The target was an acylphosphatase from an unclassified Minwuia: MTSEPSDLSALHVVFHGRVQGVWFRGFTCRNAAELGVTGWVRNRLDGTVEAQMVGEGRQINELLRRCRKGPPAAKVEQAIGQPGPLPDPLPTGFRQRDTI

The starting antibody Fv was: VH: QVQLQQSGAELVRAGSSVKMSCKASGYNFNSGSMNWVKQRPGQGLEWIGYIFVVVDKISYNEKFKGKTTLTVDRSSSTAYMQLRSLTSEDAAVYFCARTVWIFSDDDVIYTGSWGQGTTLTVSS VL: DIQMTQTTSSLSASLGDRVTISCRASQDIGNGLNWYQQKPDGTVKLLIYYTDVLGSGVPSRFSGSGSGTDYSLTISNLEHEDIATYFCQQYRYLPATFGGGTKLEIK

Here is the predicted structure of the unmutated complex.
């Protein structure tokens, strides 16, 4: 599947600001699909949005750039990221997960 | 600015456990990962693991999984590392280090601050 | 695990010199490489992250370069305060791993 496995990265990121109740997760899923980034996004009970982004560095950076602007009703104040291990198995899409 | 103040040197008997601390100040403790690093003379630096504090996600270097436990106390902005079943191979200097990518406004910032280290001596 | 190799364990140079410290990864790590400085008193400071970006407060006489598996730290106009051990670290893959270090001495 991956002819370029050494180019994949995984980023665990949390978005702070007005990011819930503003279509942020849907926005993230749509943009991830356009960019070929896989993984997931979910709300957290503390008001933040958490995501795992798997893809090439450029794709992840562009997704982050789009998410920082967000949908019109969102106001992303900060995103905090940590590189993480590639998930096994690799995700095949970008999905919303249940709130925790 | 950012300060990571580690607990003092420890002299502990082989076979017992030790818990050392890393108190953070100068930033939002929930923003970032707290890493732990081991340094033995002549063996360089080994990454032990991290806690991504905001989501309580812990990742261990496989080499240290049975040896270490990483925890945090958010109310005191303090990270802890416990080492169990101590042997002479555990004698080292242990550092805590904050690492995080922060994406704010138009900036992408990677920051990495280290504590001063805690020396562990293990007696037989 | 990704092995990071610094083949030069110690290096001696004169004030004002330009020195280059090398670091090699056992596989492609892209731009996921940091450089750290450890002073003789044991304190550690981030010098370079993302292969070539200077850390906060780091003098411009430090620079990083490289790609793929081969990376370098260059110190120009060597100063007495540069006496230290220099470590590379890859963080693209877990576990994060460090090179063995290069001790810089000034004669």
């Amino acid at each position: 599947m991956t002819s370029e496995p050494s180019d994949l990265s995984a980023l665990h990121v949390v978005f702070h600001g007005r990011v819930q109740g503003v279509w942020f997760r849907g926005f993230t899923c749509r943009n991830a699909a356009e960019l070929g980034v896989t993984g997931w996004v979910r709300n957290r009970l503390d008001g933040t949005v958490e995501a795992q982004m798997v893809g090439e560095g450029r794709q992840i950076n562009e997704l982050l750039r789009r998410c920082r602007k967000g949908p019109p009703a969102a106001k992303v104040e900060q995103a905090i990221g940590q590189p993480g291990p590639l998930p096994d198995p690799l995700p095949t899409g970008f999905r919303q997960r249940d709130t925790i | 600015q950012v300060q990571l103040q580690q607990s003092g040197a420890e002299l502990v008997r082989a076979g017992s456990s030790v818990k050392m601390s890393c108190k953070a100040s100068g930033y939002n403790f929930n923003s970032g990962s707290m890493n732990w690093v081991k340094q033995r003379p002549g063996q360089g630096l080994e990454w032990i693991g991290y806690i991504f504090v905001v989501v309580d996600k812990i990742s261990y270097n496989e080499k240290f999984k049975g040896k270490t436990t990483l925890t945090v106390d958010r109310s005191s902005s303090t990270a802890y590392m416990q080492l169990r079943s101590l042997t002479s191979e555990d004698a080292a200097v242990y550092f805590c280090a904050r690492t995080v990518w922060i994406f704010s406004d138009d900036d992408v910032i990677y920051t990495g601050s280290w504590g001063q280290g805690t020396t562990l001596t293990v007696s037989s | 695990d990704i092995q990071m190799t610094q083949t030069t364990s110690s290096l001696s140079a004169s004030l004002g010199d330009r020195v280059t410290i090398s670091c090699r990864a056992s596989q492609d790590i892209g731009n996921g490489l940091n450089w750290y400085q450890q002073k003789p008193d044991g304190t550690v400071k981030l010098l370079i992250y993302y292969t070539d970006v200077l850390g906060s407060g780091v003098p411009s006489r430090f620079s990083g370069s490289g790609s793929g598996t081969d990376y370098s730290l260059t110190i120009s106009n060597l100063e007495h305060e540069d006496i230290a051990t220099y470590f590379c670290q890859q963080y693209r893959y877990l576990p994060a791993t460090f090179g063995g270090g290069t001790k810089l001495e000034i004669k």

The site spanned a sheet surface (including Leu11, His12, Val14, His16, Arg44, Glu50 and the strand from Ala79 to Pro83), a helix carrying Asn61, Leu64 and Arg68, and loops at Glu4 to Leu8 and Gly84 to Leu86. Antibody residues carry H: or L: for the heavy or light chain, target residues have no prefix, and numbering is sequential along each chain. Every structure and binding effect here came from computation, and none was measured.

At the outset, CDR-H3 made backbone hydrogen bonds with Ala79 and Gly81, CDR-H2 lay against the sheet, and CDR-L3 reached both loops. Each variant was compared with the parent sequence, meaning the best design up to that point.

H:S104Y, in CDR-H3, was predicted to bind worse than the starting design. The serine had only grazed Arg68 and Glu77, and the tyrosine variant could not be placed reliably on the target. A large ring may have been hard to accommodate there, but that is a guess without a dependable structure.

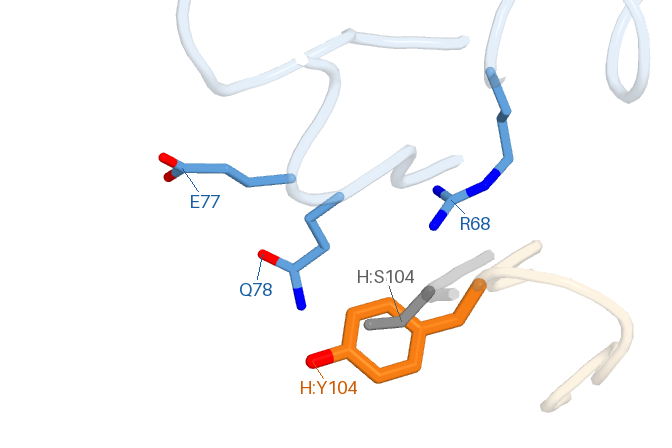
H:S104Y near Arg68, Glu77 and Gln78, with the old side chain in gray, the new one in orange and target residues in blue. Only one of the repeated predictions is pictured each time, with dashes for its possible hydrogen bonds; only those that persist from model to model count as bonds in the text.

Next door, H:F103L gave what was expected to be a stronger binder. The phenylalanine had packed against Leu64 and Ala79, whereas the leucine lay against Arg68 and Ala79 and kept the backbone hydrogen bond to Ala79. H:Trp101 also gained contact with Gly81. A smaller, flexible hydrophobe probably fitted more comfortably between helix and strand. This became the parent sequence.

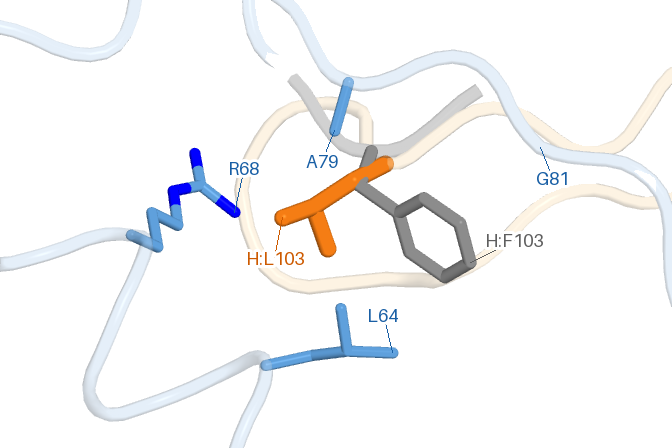
H:F103L with Leu64, Arg68, Ala79 and Gly81.

The combination of H:V54E, H:T99Q and H:W101L was predicted to bind far better. In CDR-H2, H:Glu54 kept the valine's packing on Val14 and added a hydrogen bond to His16, despite sitting near the like charge of Asp46. H:Gln99, like the threonine, made only glancing contact. H:Leu101 gave up the tryptophan's contact with Leu64 but retained Leu11, Pro83 and the backbone bond to Gly81. Nearby, H:Val100 picked up Ile80 and H:Val108 picked up Asn61. The new hydrogen bond and a better-seated CDR-H3 were both plausible causes, but could not be separated. All three mutations were carried forward.

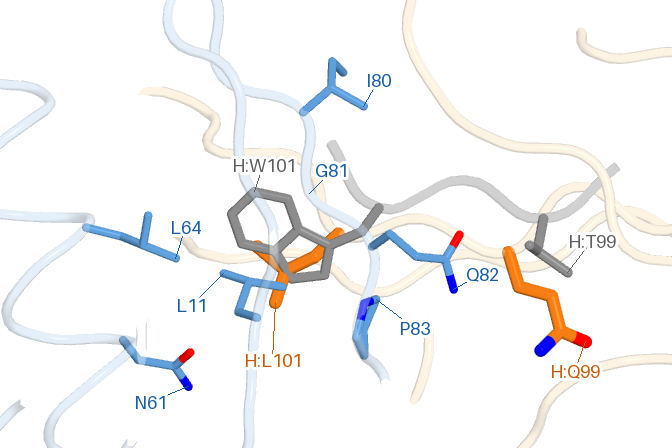
H:W101L and H:T99Q with Leu11, Asn61, Leu64 and the stretch from Ile80 to Pro83.

A variant carrying H:S33F, H:Y110T and L:Y50W was expected to be a much weaker binder. In the parent, H:Ser33 hydrogen-bonded to Gln82, H:Tyr110 packed on Pro83 and L:Tyr50 just brushed Ser9. No trustworthy complex emerged. Phenylalanine cannot make the serine's hydrogen bond, and threonine offers proline much less surface than a ring does, but any of the mutations could have been responsible.

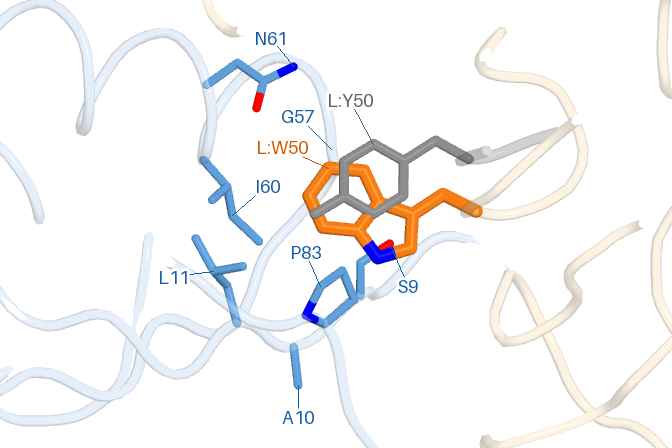
L:Y50W amid target residues including Ser9, Leu11, Gly57, Asn61 and Pro83.

With H:L103I and L:D28N, the Fv was predicted to bind worse. H:Leu103 by now touched Leu64 as well as Arg68 and Ala79, and isoleucine kept those partners and the backbone bond. In CDR-L1, the aspartate had rested against Ser6, while the asparagine made no lasting contact. That loss may have mattered, or isoleucine's branching close to the backbone may have fitted less well in a way the contacts did not reveal.

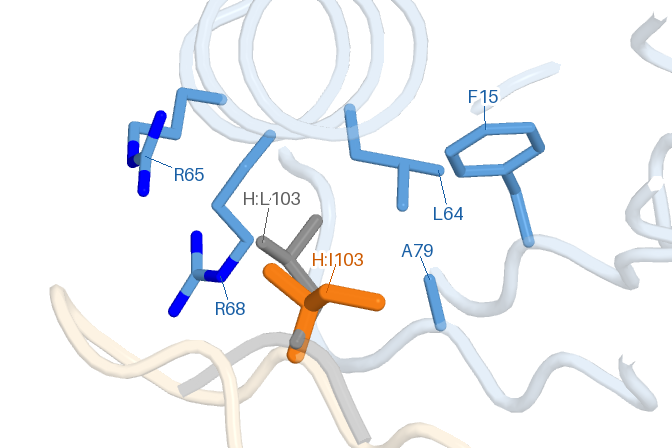
H:L103I with Phe15, Leu64, Arg65, Arg68 and Ala79.

L:R92G, in CDR-L3, was predicted to bind better. The arginine had formed a salt bridge with Glu4, hydrogen-bonded to the Pro5 backbone and packed on Leu86. Glycine kept only the main-chain bond to Leu86. However, L:Asn31 now packed on Leu8 and hydrogen-bonded to the backbones of Leu8 and Gly57. Removing the long side chain may have let CDR-L1 settle against the target, outweighing a salt bridge to a probably mobile terminus. The glycine joined the parent sequence.

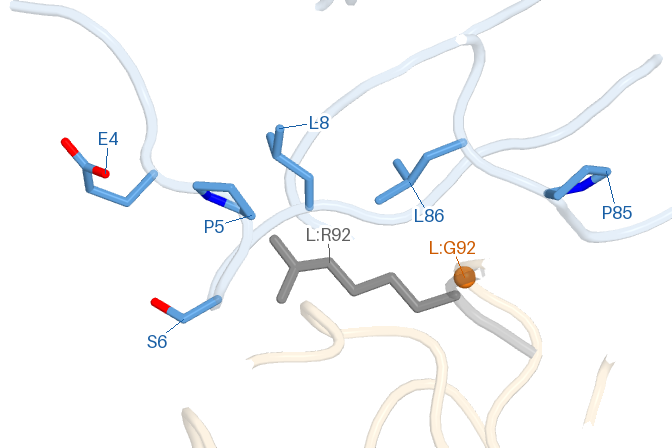
L:R92G with Glu4, Pro5, Ser6, Leu8, Pro85 and Leu86.

Together, H:V55E, H:V100T and L:D52Y were expected to make a far weaker binder. H:Val55 had packed against Arg44 and Glu50, H:Val100 had covered Ile80, and L:Asp52 had paired with Arg58. The variant's position on the target was too uncertain to interpret. Chemically, each mutation carried a risk: an acid beside Glu50, a hydroxyl against a hydrophobic side chain, and the removal of a salt bridge.

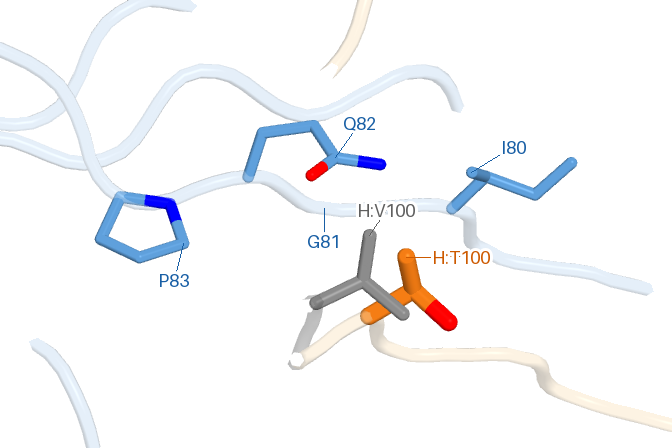
H:V100T beside Ile80, Gly81, Gln82 and Pro83.

The variant with H:L101R and H:Y110F was predicted to bind much worse, and it lacked a reliable binding mode. H:Leu101 had sat against Leu11 and Pro83 while bonding to the Gly81 backbone, and H:Tyr110 had also leaned on Pro83. Phenylalanine preserves that ring, so a charged arginine in a hydrophobic spot was the likelier problem, although neither mutation was tested alone.

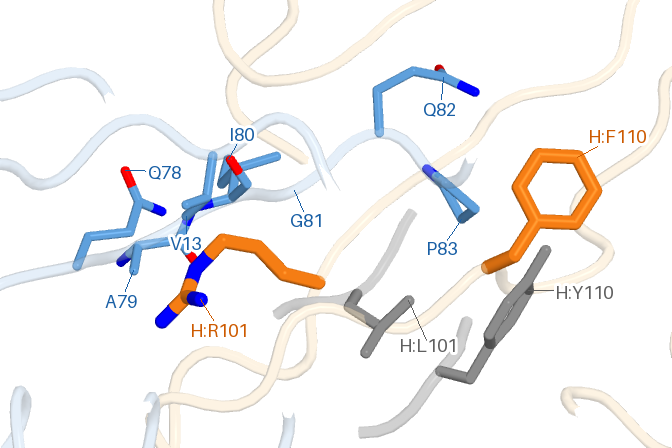
H:L101R and H:Y110F, with the variant laid onto the earlier design's pose, near Val13 and Gln78 to Pro83.

On its own, H:V55F was expected to yield a weaker binder. The ring kept the valine's contacts with Arg44 and Glu50 and extended to His12 and Val14. Meanwhile H:Phe52 lost Val14 and Gln82, and H:Glu54 lost Val14. The larger side chain seemed to gain its surface by displacing its neighbours, and a new hydrogen bond from L:Tyr50 to Asn61 did not make up the difference.

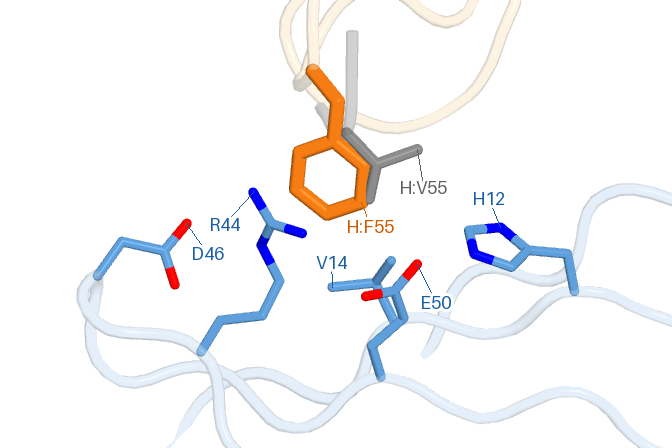
H:V55F with His12, Val14, Arg44, Asp46 and Glu50.

Pairing H:Y50I with L:G32A produced a variant predicted to bind far worse. H:Tyr50 had packed against Gln82, and L:Gly32 had lightly touched Leu8 and Ser9. The new complex could not be modelled with confidence. Isoleucine may have been a poor substitute for a flat ring against the glutamine, but the alanine's contribution remained unknown.

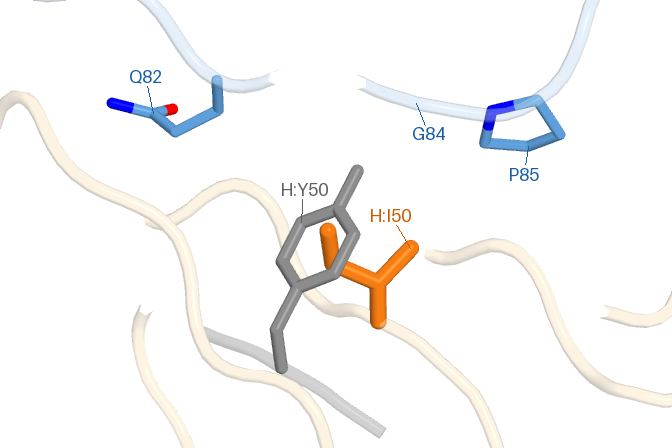
H:Y50I near Gln82, Gly84 and Pro85.

H:V108T with L:N31A was expected to be a much weaker binder than the parent. The valine had packed on Asn61 and Leu64, whereas the more polar threonine only skimmed Asn61. L:Asn31 had packed on Asp7 and Leu8 and hydrogen-bonded to Ser9 and the Gly57 backbone. Alanine retained just the main-chain bond to Leu8. L:Tyr50 shifted from Gly57 toward Ala10 and Pro83, and the salt bridge from L:Asp52 to Arg58 disappeared. With both sites losing contacts, neither could be singled out.

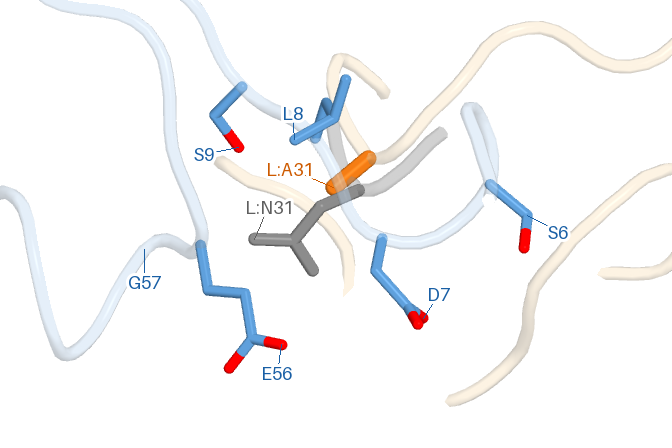
L:N31A with Ser6 to Ser9, Glu56 and Gly57.

The CDR-L1 mutation L:I29T was predicted to bind worse. Neither side chain did much at the interface, with isoleucine grazing Pro5 and threonine grazing Leu86. L:Asn31, though, lost its hydrogen bond to Gly57. Residue 29 commonly points inward and supports this loop, so a smaller polar residue may have disturbed its shape.

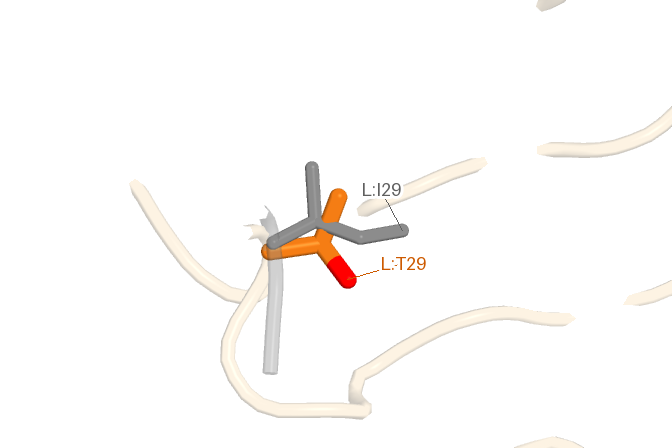
L:I29T, with no target residue close enough to be drawn.

L:A96S, in CDR-L3, was predicted to bind about as well as the parent. Neither residue held a steady contact with the target, and the loss of L:Tyr91 packing on Gly84 had little apparent effect. The alanine was kept.

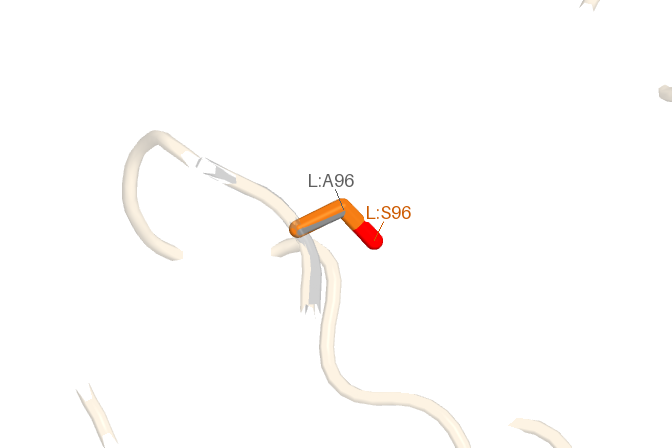
L:A96S, which had no target residue near enough to show.

Changing adjacent CDR-L1 residues with L:N31K and L:G32N gave a variant expected to be a stronger binder. Lysine gave up the asparagine's hydrogen bonds and simply lay against Asp7, where its charge may have helped, although no salt bridge appeared. L:Asn32, replacing a glycine that had hardly engaged, bonded to the Leu8 backbone and packed on Ser9. L:Tyr50 took up a bond to the Gly57 backbone, L:Tyr49 reached Pro83, and H:Leu101 reached Leu64. In exchange, H:Val108 left Leu64, H:Tyr110 left Pro83, and the Arg58 salt bridge was lost. Neighbouring residues appeared to have taken over the work of L:Asn31, and both mutations entered the parent sequence.

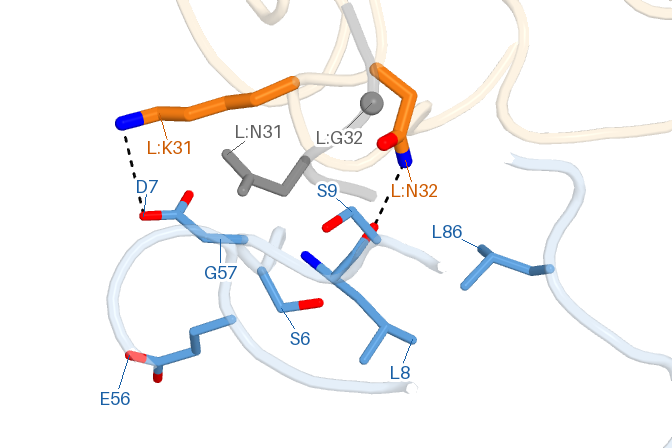
L:N31K and L:G32N with Ser6 to Ser9, Glu56, Gly57 and Leu86.

When H:V55E was combined with H:D105W, the result was predicted to bind far worse. Instead of packing on Arg44 and Glu50, the glutamate formed a salt bridge with Arg42 while lying close to the negative charge of Glu50. Tryptophan replaced the aspartate's salt bridge to Arg68 with a hydrogen bond from its backbone. H:Glu54 gained a salt bridge to Arg44, but H:Tyr50 and H:Phe52 both lost Gln82, and H:Phe52 lost Val14. The new ion pairs apparently did not repay these losses. Both variants containing H:V55E fared badly, though each had other mutations too.

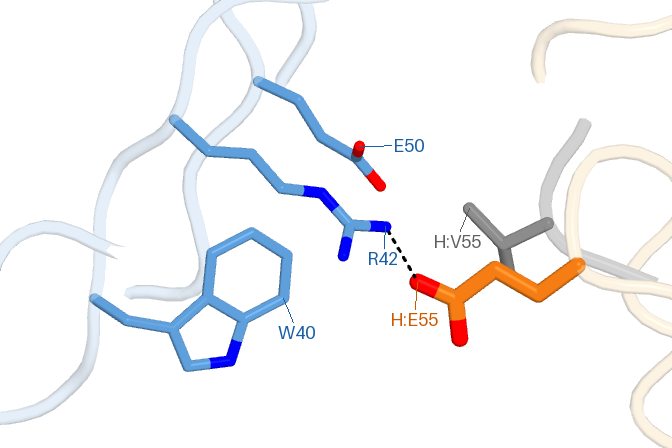
H:V55E with Trp40, Arg42 and Glu50, shown with the old binder laid onto the new pose.

H:F52L plus H:E54Y was expected to make a weaker binder. The phenylalanine had spanned His12, Val14 and Gln82, but leucine reached only Gln82. Tyrosine packed on His12 and Val14 and hydrogen-bonded to His12, abandoning the glutamate's bond to His16. H:Tyr50 also lost Gln82, and L:Asn32 lost Ser9. The new ring seemed to cover some of the vacated surface without fully replacing the original pair.

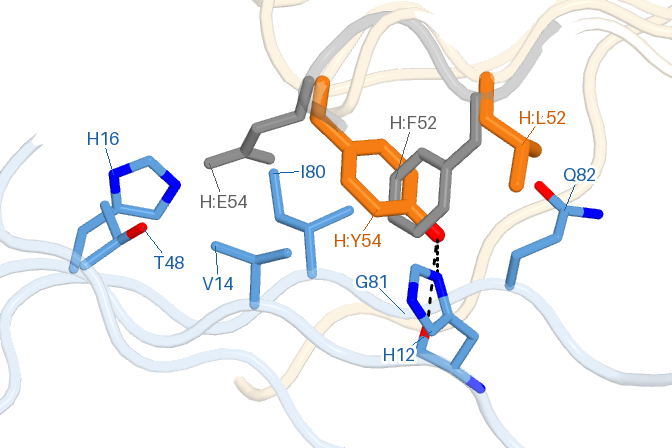
H:E54Y and H:F52L with His12, Val14, His16, Thr48 and Ile80 to Gln82.

The best design overall carried H:V54E, H:T99Q, H:W101L, H:F103L, L:N31K, L:G32N and L:R92G. It had a confidently modelled interface and was predicted to bind far better than the start.

Its sequence was: VH: QVQLQQSGAELVRAGSSVKMSCKASGYNFNSGSMNWVKQRPGQGLEWIGYIFVEVDKISYNEKFKGKTTLTVDRSSSTAYMQLRSLTSEDAAVYFCARQVLILSDDDVIYTGSWGQGTTLTVSS VL: DIQMTQTTSSLSASLGDRVTISCRASQDIGKNLNWYQQKPDGTVKLLIYYTDVLGSGVPSRFSGSGSGTDYSLTISNLEHEDIATYFCQQYGYLPATFGGGTKLEIK

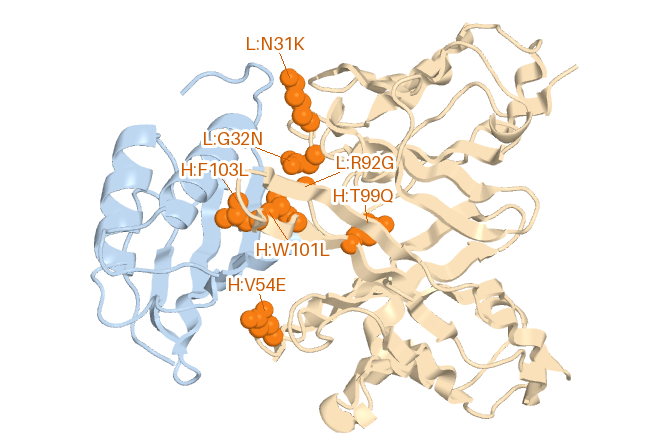
The whole final complex, with the target in pale blue, the binder in pale orange and side chains that differ from the start as orange spheres.

For this target, the predictions favored a CDR-H3 bonded through its backbone to Ala79 and Gly81, with moderately sized hydrophobes on either side of that strand. H:Leu101 and H:Leu103 faced Leu11, Leu64 and Arg68, while H:Val100 and H:Ile102 covered Ile80. H:Asp105 supplied an acid for Arg68, and H:Val108 rested on Asn61. On the sheet, the favored arrangement had aromatic rings at H:50 and H:52, a small hydrogen-bonding residue at H:33 for Gln82, a glutamate at H:54 for His16, and a compact valine at H:55. The light chain did best with glycine at L:92, a hydrophobe at L:29, the lysine and asparagine pair at L:31 and L:32 along Asp7 to Ser9, and tyrosines against Gly57, Pro83 and Leu86.

The clearest things to avoid, because they were tested singly, were large rings at H:55 or H:104 and a polar threonine at L:29. Evidence from combined mutations also argued against a charge at H:101, an acid at H:55 beside Glu50, and threonine in place of the CDR-H3 valines. Added contacts and salt bridges were not enough to improve predicted binding when neighbouring residues lost their packing.